Interviewer: A lone cysteine sits in a loop at this site on peptide deformylase from a Spirochaetota bacterium. The target sequence is: MVTSTQHKLVFYGNKTLRSTAQEITQVTQEIRDLTDEMFAIMHKEQGIGLAAPQIDVPLQLLVIDIRSNKGPMMALINPRITAFSDEKDGYEEGCLSLPGITAEVIRPVGIQVEGIAINEKPVKFEATGLLARVLQHEIDHLNGKLFIDYLEDYKRKELNAQLKKIKKLNR

The binder is a nanobody, which starts as: QVQLVESGGGLVQPRGSLRLSCAASGFKIKKYDFSWYRQAPGKEREMVSTIEVSNSNTNYSDSVKGRFTISRDNAKNTVYLHMNSLKPEDTAVYYCNAFTGMRNPWGQGTQVTVSS

Predicted starting complex, target first:
């Protein structure tokens, strides 16, 4: 018999979504188990990226699984972006923690990323396209930033009613 | 809610043609990349075709190149797969897919059967 503590998605208004996530100093079995759970939650919700703050865990851990054409599947610990392209582009973003809300967000098209893999090996790589978009989105969660933070004031005001509803319905 | 619904499959003779439709609801297709995948019994799901948002570039797997054409109709919020010169090897369940707002929704698919 397996007894587990399962995490659940948290939504706009949750304080952990606005906190700075803590560094992971050792990849324990607990961290490996959390990573597996994060993949499961992300897949159940049909997401392609998830950060630990989105399940109320303030740790620097993210998972990505772009499930097209055997696209990249990864977990990153303590990730950081070390370079950004000058070129930027728009993409209609949404977030599992902000259901029903999407908006265009302008971001660099390419990045260089460092981090630690679940096997504790350091990694450094360049990402472009959808992977770069997803990485930037998920790393922002680790710094308490949401994609709506990039919107101009008038667009943010249009979303206030939806945001208040999400906050009220998911306290 | 975000949903993709595939249709247009059926039984067809070799060298025949079909048009598959992928109707989207809960979001507008014009800002997203779309792909068609297929899965034959006992095989892994494989990419068939992709249409990119930024420049409408299309890509095709080698097995369908020259025979299949992906397209979109933003007014109908629908993506199509035009399949010509069908072969028995094209028999599969066909799925459309998008990366929409950090989600990757999949529908139930539509069965295409090419008689042998």
């Amino acid at each position: 018999m397996v007894t587990s503590t399962q995490h659940k998605l948290v939504f706009y208004g949750n304080k952990t979504l606005r906190s700075t996530a803590q560094e992971i100093t050792q990849v324990t079995q607990e961290i490996r188990d959390l990573t597996d759970e994060m993949f499961a939650i992300m897949h159940k919700e049909q997401g392609i990226g998830l950060a630990a703050p989105q399940i109320d865990v303030p740790l620097q851990l993210l998972v990505i699984d772009i499930r097209s054409n055997k696209g990249p599947m990864m977990a990153l610990i303590n990730p950081r972006i070390t370079a950004f392209s000058d070129e930027k582009d728009g993409y209609e973003e949404g977030c599992l923690s902000l259901p029903g809300i999407t908006a265009e967000v302008i971001r660099p098209v390419g990045i260089q990323v460092e981090g630690i893999a679940i096997n504790e090996k350091p990694v450094k790589f360049e990402a472009t396209g959808l992977l770069a978009r997803v990485l930037q989105h998920e790393i922002d969660h680790l710094n308490g930033k949401l994609f709506i933070d990039y919107l101009e004031d008038y667009k943010r005001k249009e979303l206030n009613a939806q945001l208040k509803k999400i906050k009220k319905l998911n306290r | 809610q975000v949903q993709l619904v595939e249709s247009g499959g059926g039984l067809v003779q070799p060298r025949g043609s079909l048009r598959l439709s992928c109707a989207a609801s809960g979001f507008k297709i014009k800002k997203y990349d779309f792909s068609w995948y297929r899965q034959a019994p006992g095989k892994e799901r494989e990419m068939v075709s992709t249409i990119e948002v930024s420049n409408s570039n299309t890509n095709y797997s080698d097995s369908v190149k020259g025979r299949f054409t992906i397209s979109r109709d933003n007014a109908k919020n629908t993506v199509y797969l035009h399949m010509n010169s069908l072969k028995p090897e094209d028999t599969a369940v066909y799925y459309c897919n998008a990366f929409t707002g950090m989600r990757n929704p999949w529908g139930q698919g539509t069965q295409v059967t090419v008689s042998s």

How does it sit there?

Designer: Every structure and binding outcome here is computed, not measured. Numbering runs sequentially along each chain, not by an antibody scheme. The binder's CDR3 loop makes most of the contact, with its M102 against target G94, next to that cysteine, C95.

Interviewer: The first trial changes the binder with F99W and N104E. F99 rests on target I48, I66, S68 and L130, and N104 shares a backbone hydrogen bond with target Q46. Is binding lower or higher?

Designer: Neither; it is predicted to be essentially the same, so the start stays. The variant's pose is too uncertain to interpret.

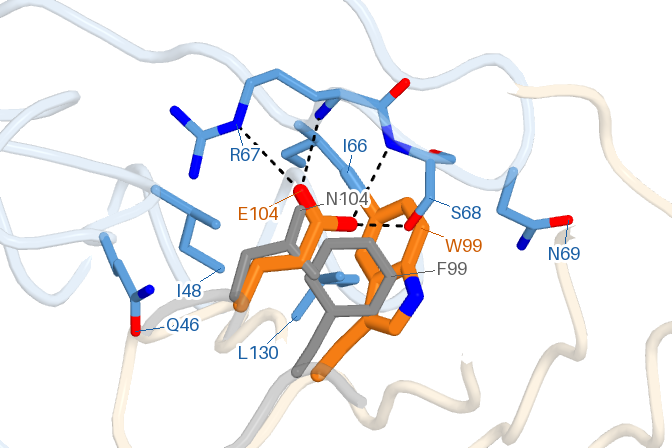
F99W and N104E near target Q46, I48 and L130, with old side chains gray, new ones orange and target residues blue. Each close-up shows one of several predicted models, with close polar atoms joined by dashes; the text follows the consensus of the predictions, so the two can differ.

Interviewer: Next come Y32F, F99W, G101S and R103A. Beyond F99's contacts, Y32 touches target E92, G101 bonds to target G94's backbone, and R103 touches target L96. Is the binder likely stickier?

Designer: No, it is predicted to be less sticky. No reliable pose emerges, and no single change can be blamed.

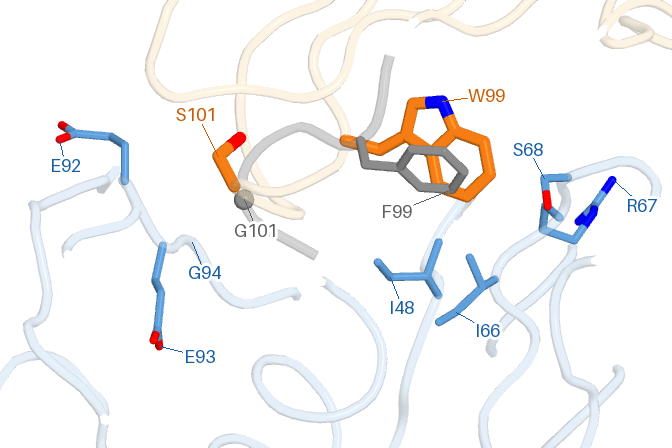
F99W and G101S near target I48, I66 and G94.

Interviewer: K31 forms a salt bridge with target E104, and R103 lies against target L96. Do K31Y and R103K hurt or help?

Designer: They hurt predicted binding. The new contacts are uncertain, but tyrosine cannot keep that salt bridge, which may contribute.

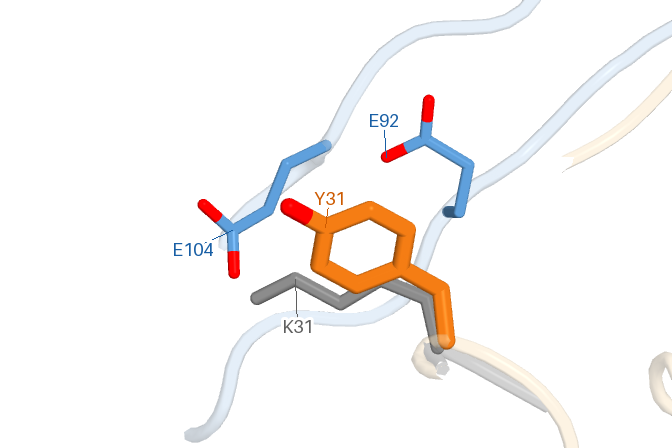
K31Y laid onto the earlier pose, near target E92 and E104.

Interviewer: Classify K31A, S54T, R103Y and N104K. S54 has no stable contact; the others meet target E104, L96 and Q46, respectively.

Designer: Predicted binding is decreased. Without a dependable pose, the lost charge at binder position 31 is only one possible cause.

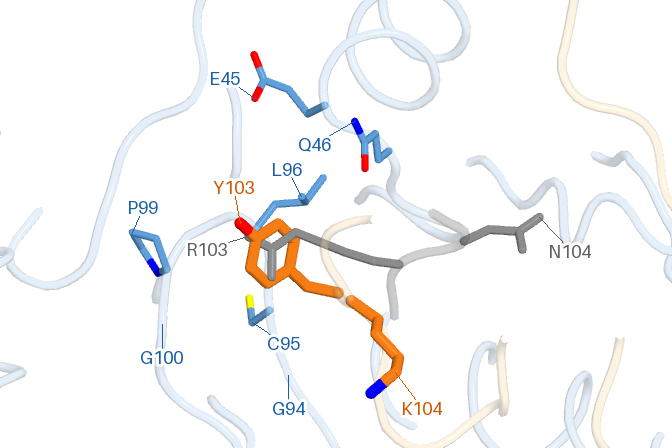
R103Y and N104K near target Q46, C95 and L96.

Interviewer: K31H and R103L again replace the partners of target E104 and L96. Lower or higher?

Designer: Lower, as modelled, with the pose unresolved. Both positions largely lose their positive charge, which may suit this glutamate-rich site poorly.

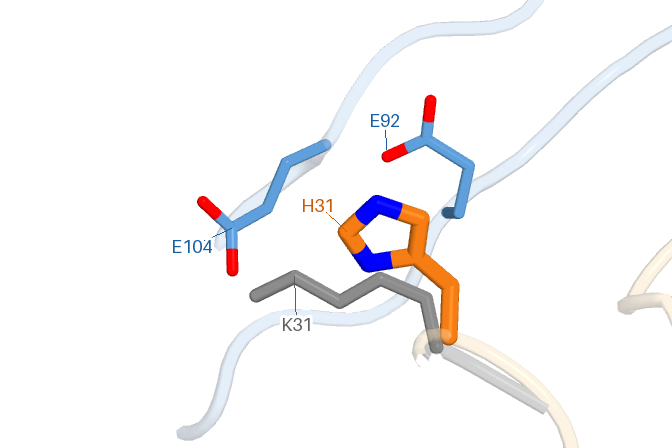
K31H laid onto the earlier pose, near target E92 and E104.

Interviewer: M102 bonds to target I48's backbone and nestles among target E93, G94, R133, V134 and H137. Is M102T likely to make the binder stickier?

Designer: No, weaker binding is expected. Its placement is unclear, but short, branched threonine probably cannot fill the space that methionine reaches.

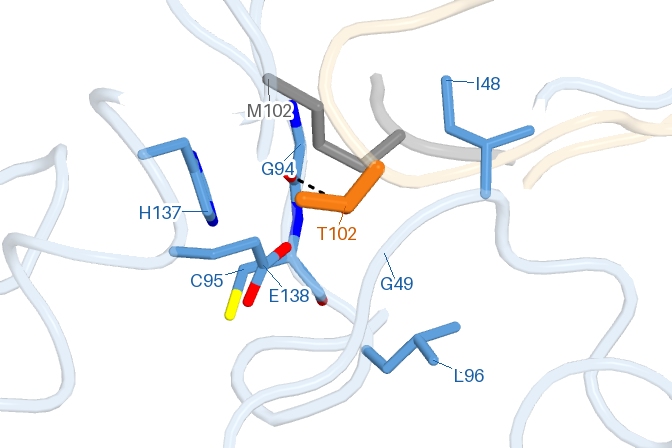
M102T near target I48, C95 and H137.

Interviewer: Does M102Q, in that same pocket, hurt or help?

Designer: It hurts predicted binding, and no clear pose results. Glutamine has roughly methionine's length, so the pocket seems to want nonpolar character as well as reach.

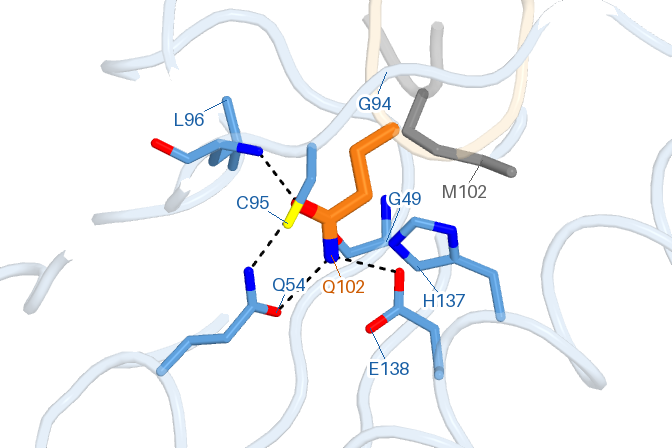
M102Q near target C95, L96 and H137.

Interviewer: T100 has no lasting contact, while R103 leans on target L96. How would you classify T100Q with R103G?

Designer: Computed binding is decreased. The geometry is unsettled, though glycine removes a contacting side chain and may loosen the loop.

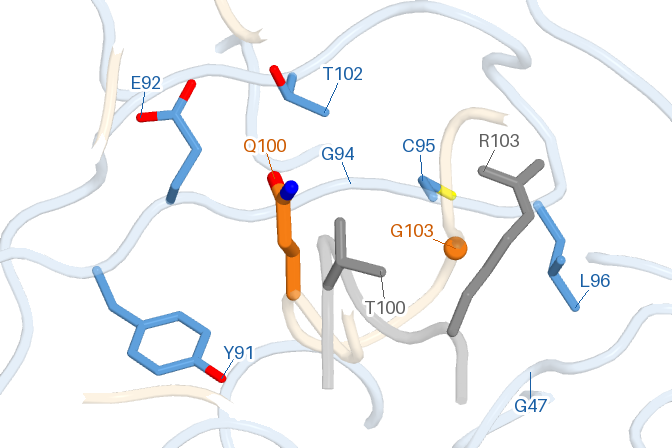
T100Q and R103G near target Y91, E92 and L96.

Interviewer: Take K31R, F99M, M102R and P105Q. They alter the salt bridge to target E104, the contact around target I48, the methionine's pocket contacts and a faint touch on target Q46. Lower or higher?

Designer: Predicted binding is lower, with no trustworthy pose. A charge at binder position 102 plausibly suits the pocket badly, but that change isn't isolated.

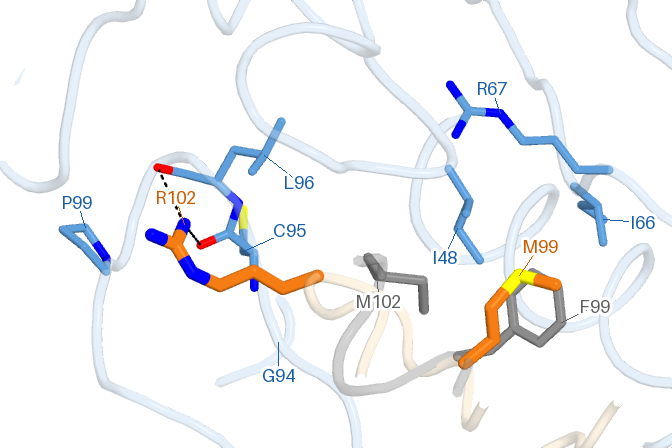
M102R and F99M near target I48, I66 and C95.

Interviewer: Y32 lies against target E92, and S54 holds nothing steadily. Are Y32E and S54T likely to add stickiness?

Designer: No, predicted binding is about unchanged, and the start remains the best design so far. Neither new residue keeps a contact, suggesting the tyrosine's packing is dispensable.

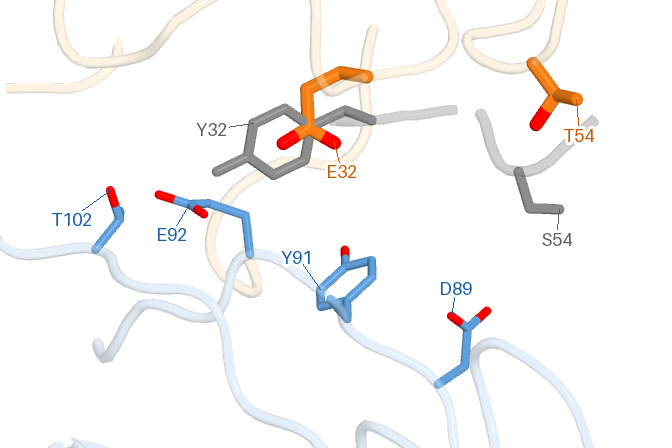
Y32E and S54T near target Y91 and E92.

Interviewer: P105, in CDR3, only grazes target Q46. Does P105V hurt or help?

Designer: It helps predicted binding greatly and is carried forward. Valine makes no steady contact, so direct packing doesn't explain the gain. Proline restricts the backbone, and replacing it may let the loop settle better. Binder G101 now also bonds to target E92's backbone, and binder R103 to target E45's.

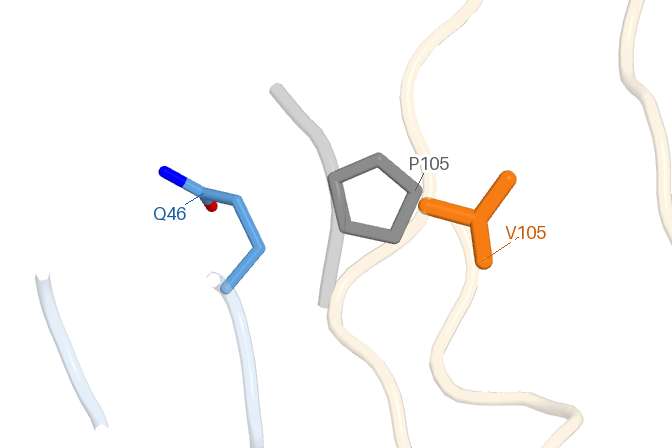
P105V near target Q46.

Interviewer: Classify G26K, G101S, R103S and N104S. G26 brushes target E92, G101 bonds to target E92 and G94, R103 to target E45, and N104 to target Q46.

Designer: Predicted binding is sharply decreased against the best design so far. No pose is reliable; altering several hydrogen-bonding positions together may disrupt CDR3's fit.

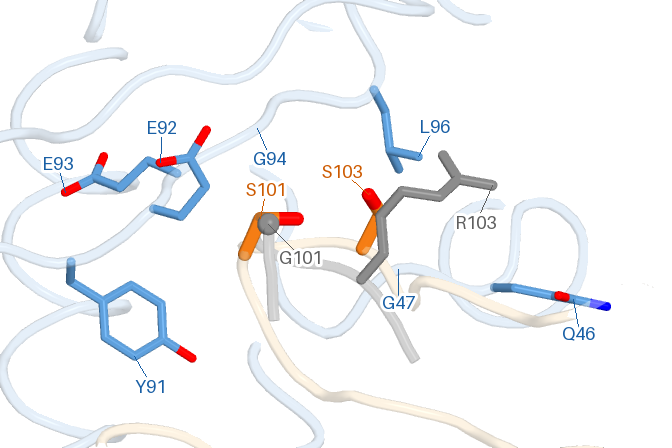
G101S and R103S near target Q46, E92 and G94.

Interviewer: Now G26K, F99L, T100S and N104D. G26 and T100 skim target E92, F99 covers target I48, I66, R67 and L130, and N104 pairs with target Q46. Lower or higher?

Designer: Lower, by prediction. D104 keeps the backbone bond, touches target I48 and forms a salt bridge with target R67. But L99 retains only target I48 and L130, and binder R103 loses its bond to target E45. Such losses may outweigh the new bridge.

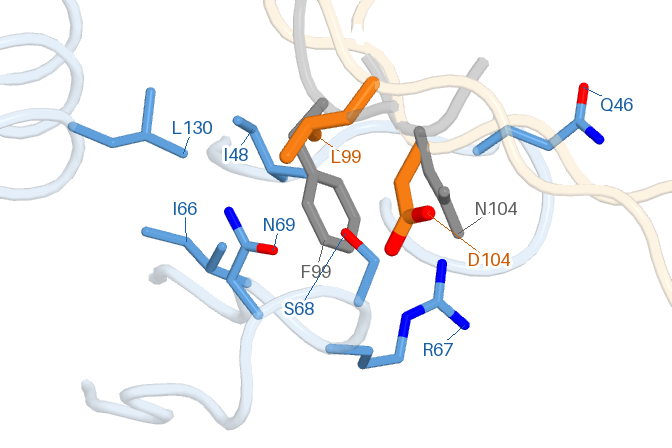
F99L and N104D near target Q46, I48, R67 and L130.

Interviewer: G101 pairs with the backbone of target E92 and G94. Is G101Q alone likely to make the binder stickier?

Designer: No, it is modelled as less sticky. Glutamine keeps both bonds and lies against target E92 and T102, but binder F27 and Y32 lose contacts with that E92. The added bulk may displace CDR1.

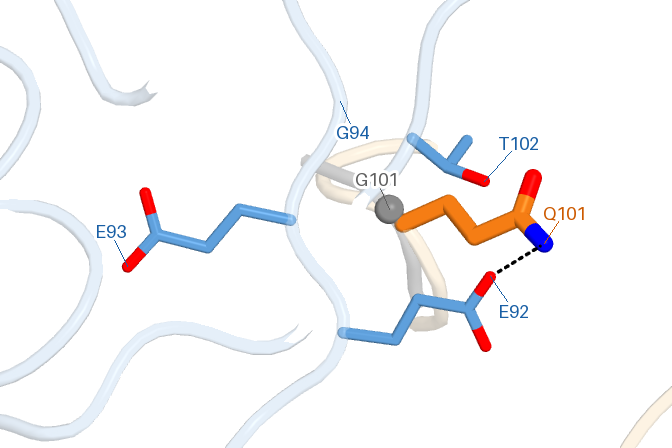
G101Q near target E92, G94 and T102.

Interviewer: F34 has no stable target contact, while F99 spans target I48, I66, R67 and L130. Do F34M and F99I hurt or help?

Designer: They help predicted binding, and both are kept. I99 meets target I48, N69 and L130, while M34 makes no steady contact. Binder M102 gains packing against target I48, and binder W106 bonds to target Q46, although several CDR1 contacts go. Compact isoleucine may seat CDR3 better on this greasy patch, but either change could be responsible.

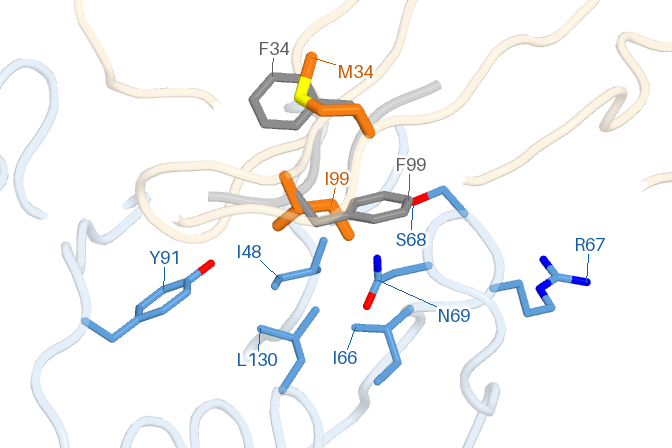
F99I and F34M with target I48, N69 and L130.

Interviewer: Classify Y32K, I99T, R103E and N104D. Y32 grazes target E92, and I99 sits on that patch. R103 meets target E45, Q46 and L96, and N104 bonds to target Q46 and S68.

Designer: Computed binding is greatly decreased, and the pose is uncertain. Threonine is less hydrophobic, and new acidic side chains near target E45 could be repelled.

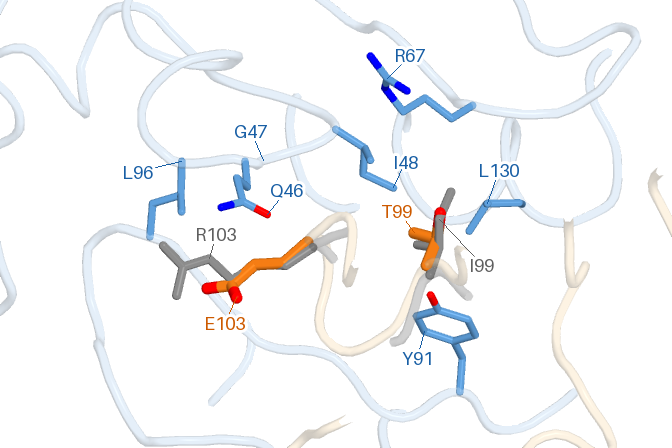
I99T and R103E near target Q46, I48, L96 and L130.

Interviewer: Consider I29V, Y32G, G101Q and R103K. I29 has no lasting contact, Y32 skims target E92, G101 bonds to target G94, and R103 meets target E45, Q46 and L96. Lower or higher?

Designer: Predicted binding is higher, and all four carry forward. Q101 bonds to target E92's backbone and touches target T102, while K103 keeps only target Q46. V29 and G32 hold nothing steadily, but binder K31 gains a salt bridge with target E92, and binder N104 bonds to target I66's backbone. G101Q was unfavorable alone, so context appears to matter. Removing the tyrosine may make room for it, though nothing isolates that.

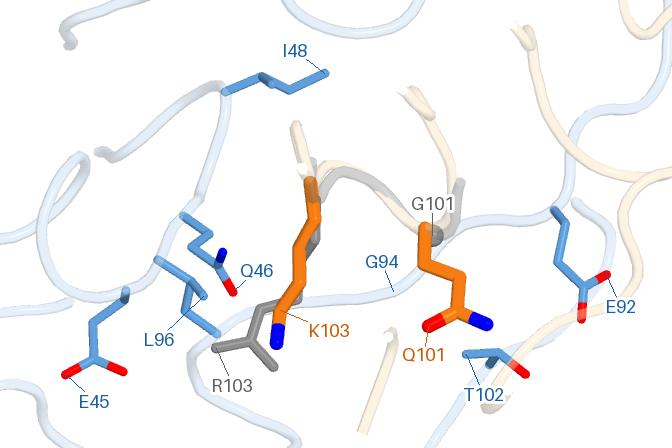
G101Q and R103K near target Q46, E92 and T102.

Interviewer: V53, in CDR2, rests on target Y91, and N97 just reaches target R67. Are V53I and N97Y likely to add stickiness?

Designer: No, predicted binding is about the same, so neither is kept. I53 still meets target Y91, and Y97 lies along target R67 and bonds to its backbone. Binder Q101 and N104 lose their bonds to target E92 and I66, perhaps cancelling the gains.

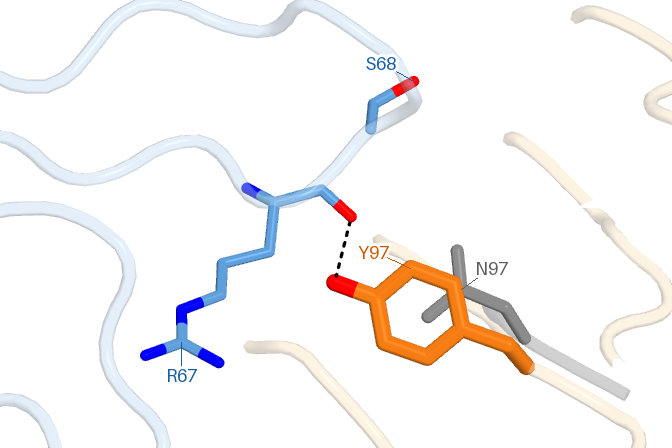
N97Y near target R67 and S68.

Interviewer: Which design is best overall?

Designer: The one carrying I29V, Y32G, F34M, F99I, G101Q, R103K and P105V. It is predicted to bind far better than the start, with a confidently modelled interface. Its sequence is: QVQLVESGGGLVQPRGSLRLSCAASGFKVKKGDMSWYRQAPGKEREMVSTIEVSNSNTNYSDSVKGRFTISRDNAKNTVYLHMNSLKPEDTAVYYCNAITQMKNVWGQGTQVTVSS

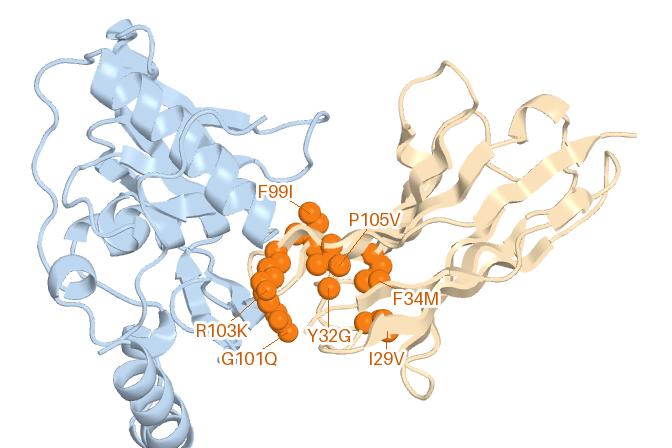
The final complex, with the target pale blue, the binder pale orange and side chains that differ from the start as orange spheres.

Interviewer: What does this target want from a binder?

Designer: The predictions favor an interface carried by CDR3. Binder position 102 wants a long, nonpolar side chain, here methionine, against target V134 and H137. Position 99 suits a hydrophobic residue by target L130, with isoleucine favored alongside M34. Valine in place of proline at 105 is the clearest single gain.

Around that core, binder Q101 and N104 pair with the backbone of target E92 and Q46, binder K31 offers a positive charge to target E92, and binder V53 and K103 rest on target Y91 and Q46. The predictions argue against short or polar residues at binder position 102, and against adding glutamine at 101 without regard to its surroundings. More tentatively, since those changes came in groups, they disfavor removing the binder's positive charge at 31 or 103, or making 99 polar.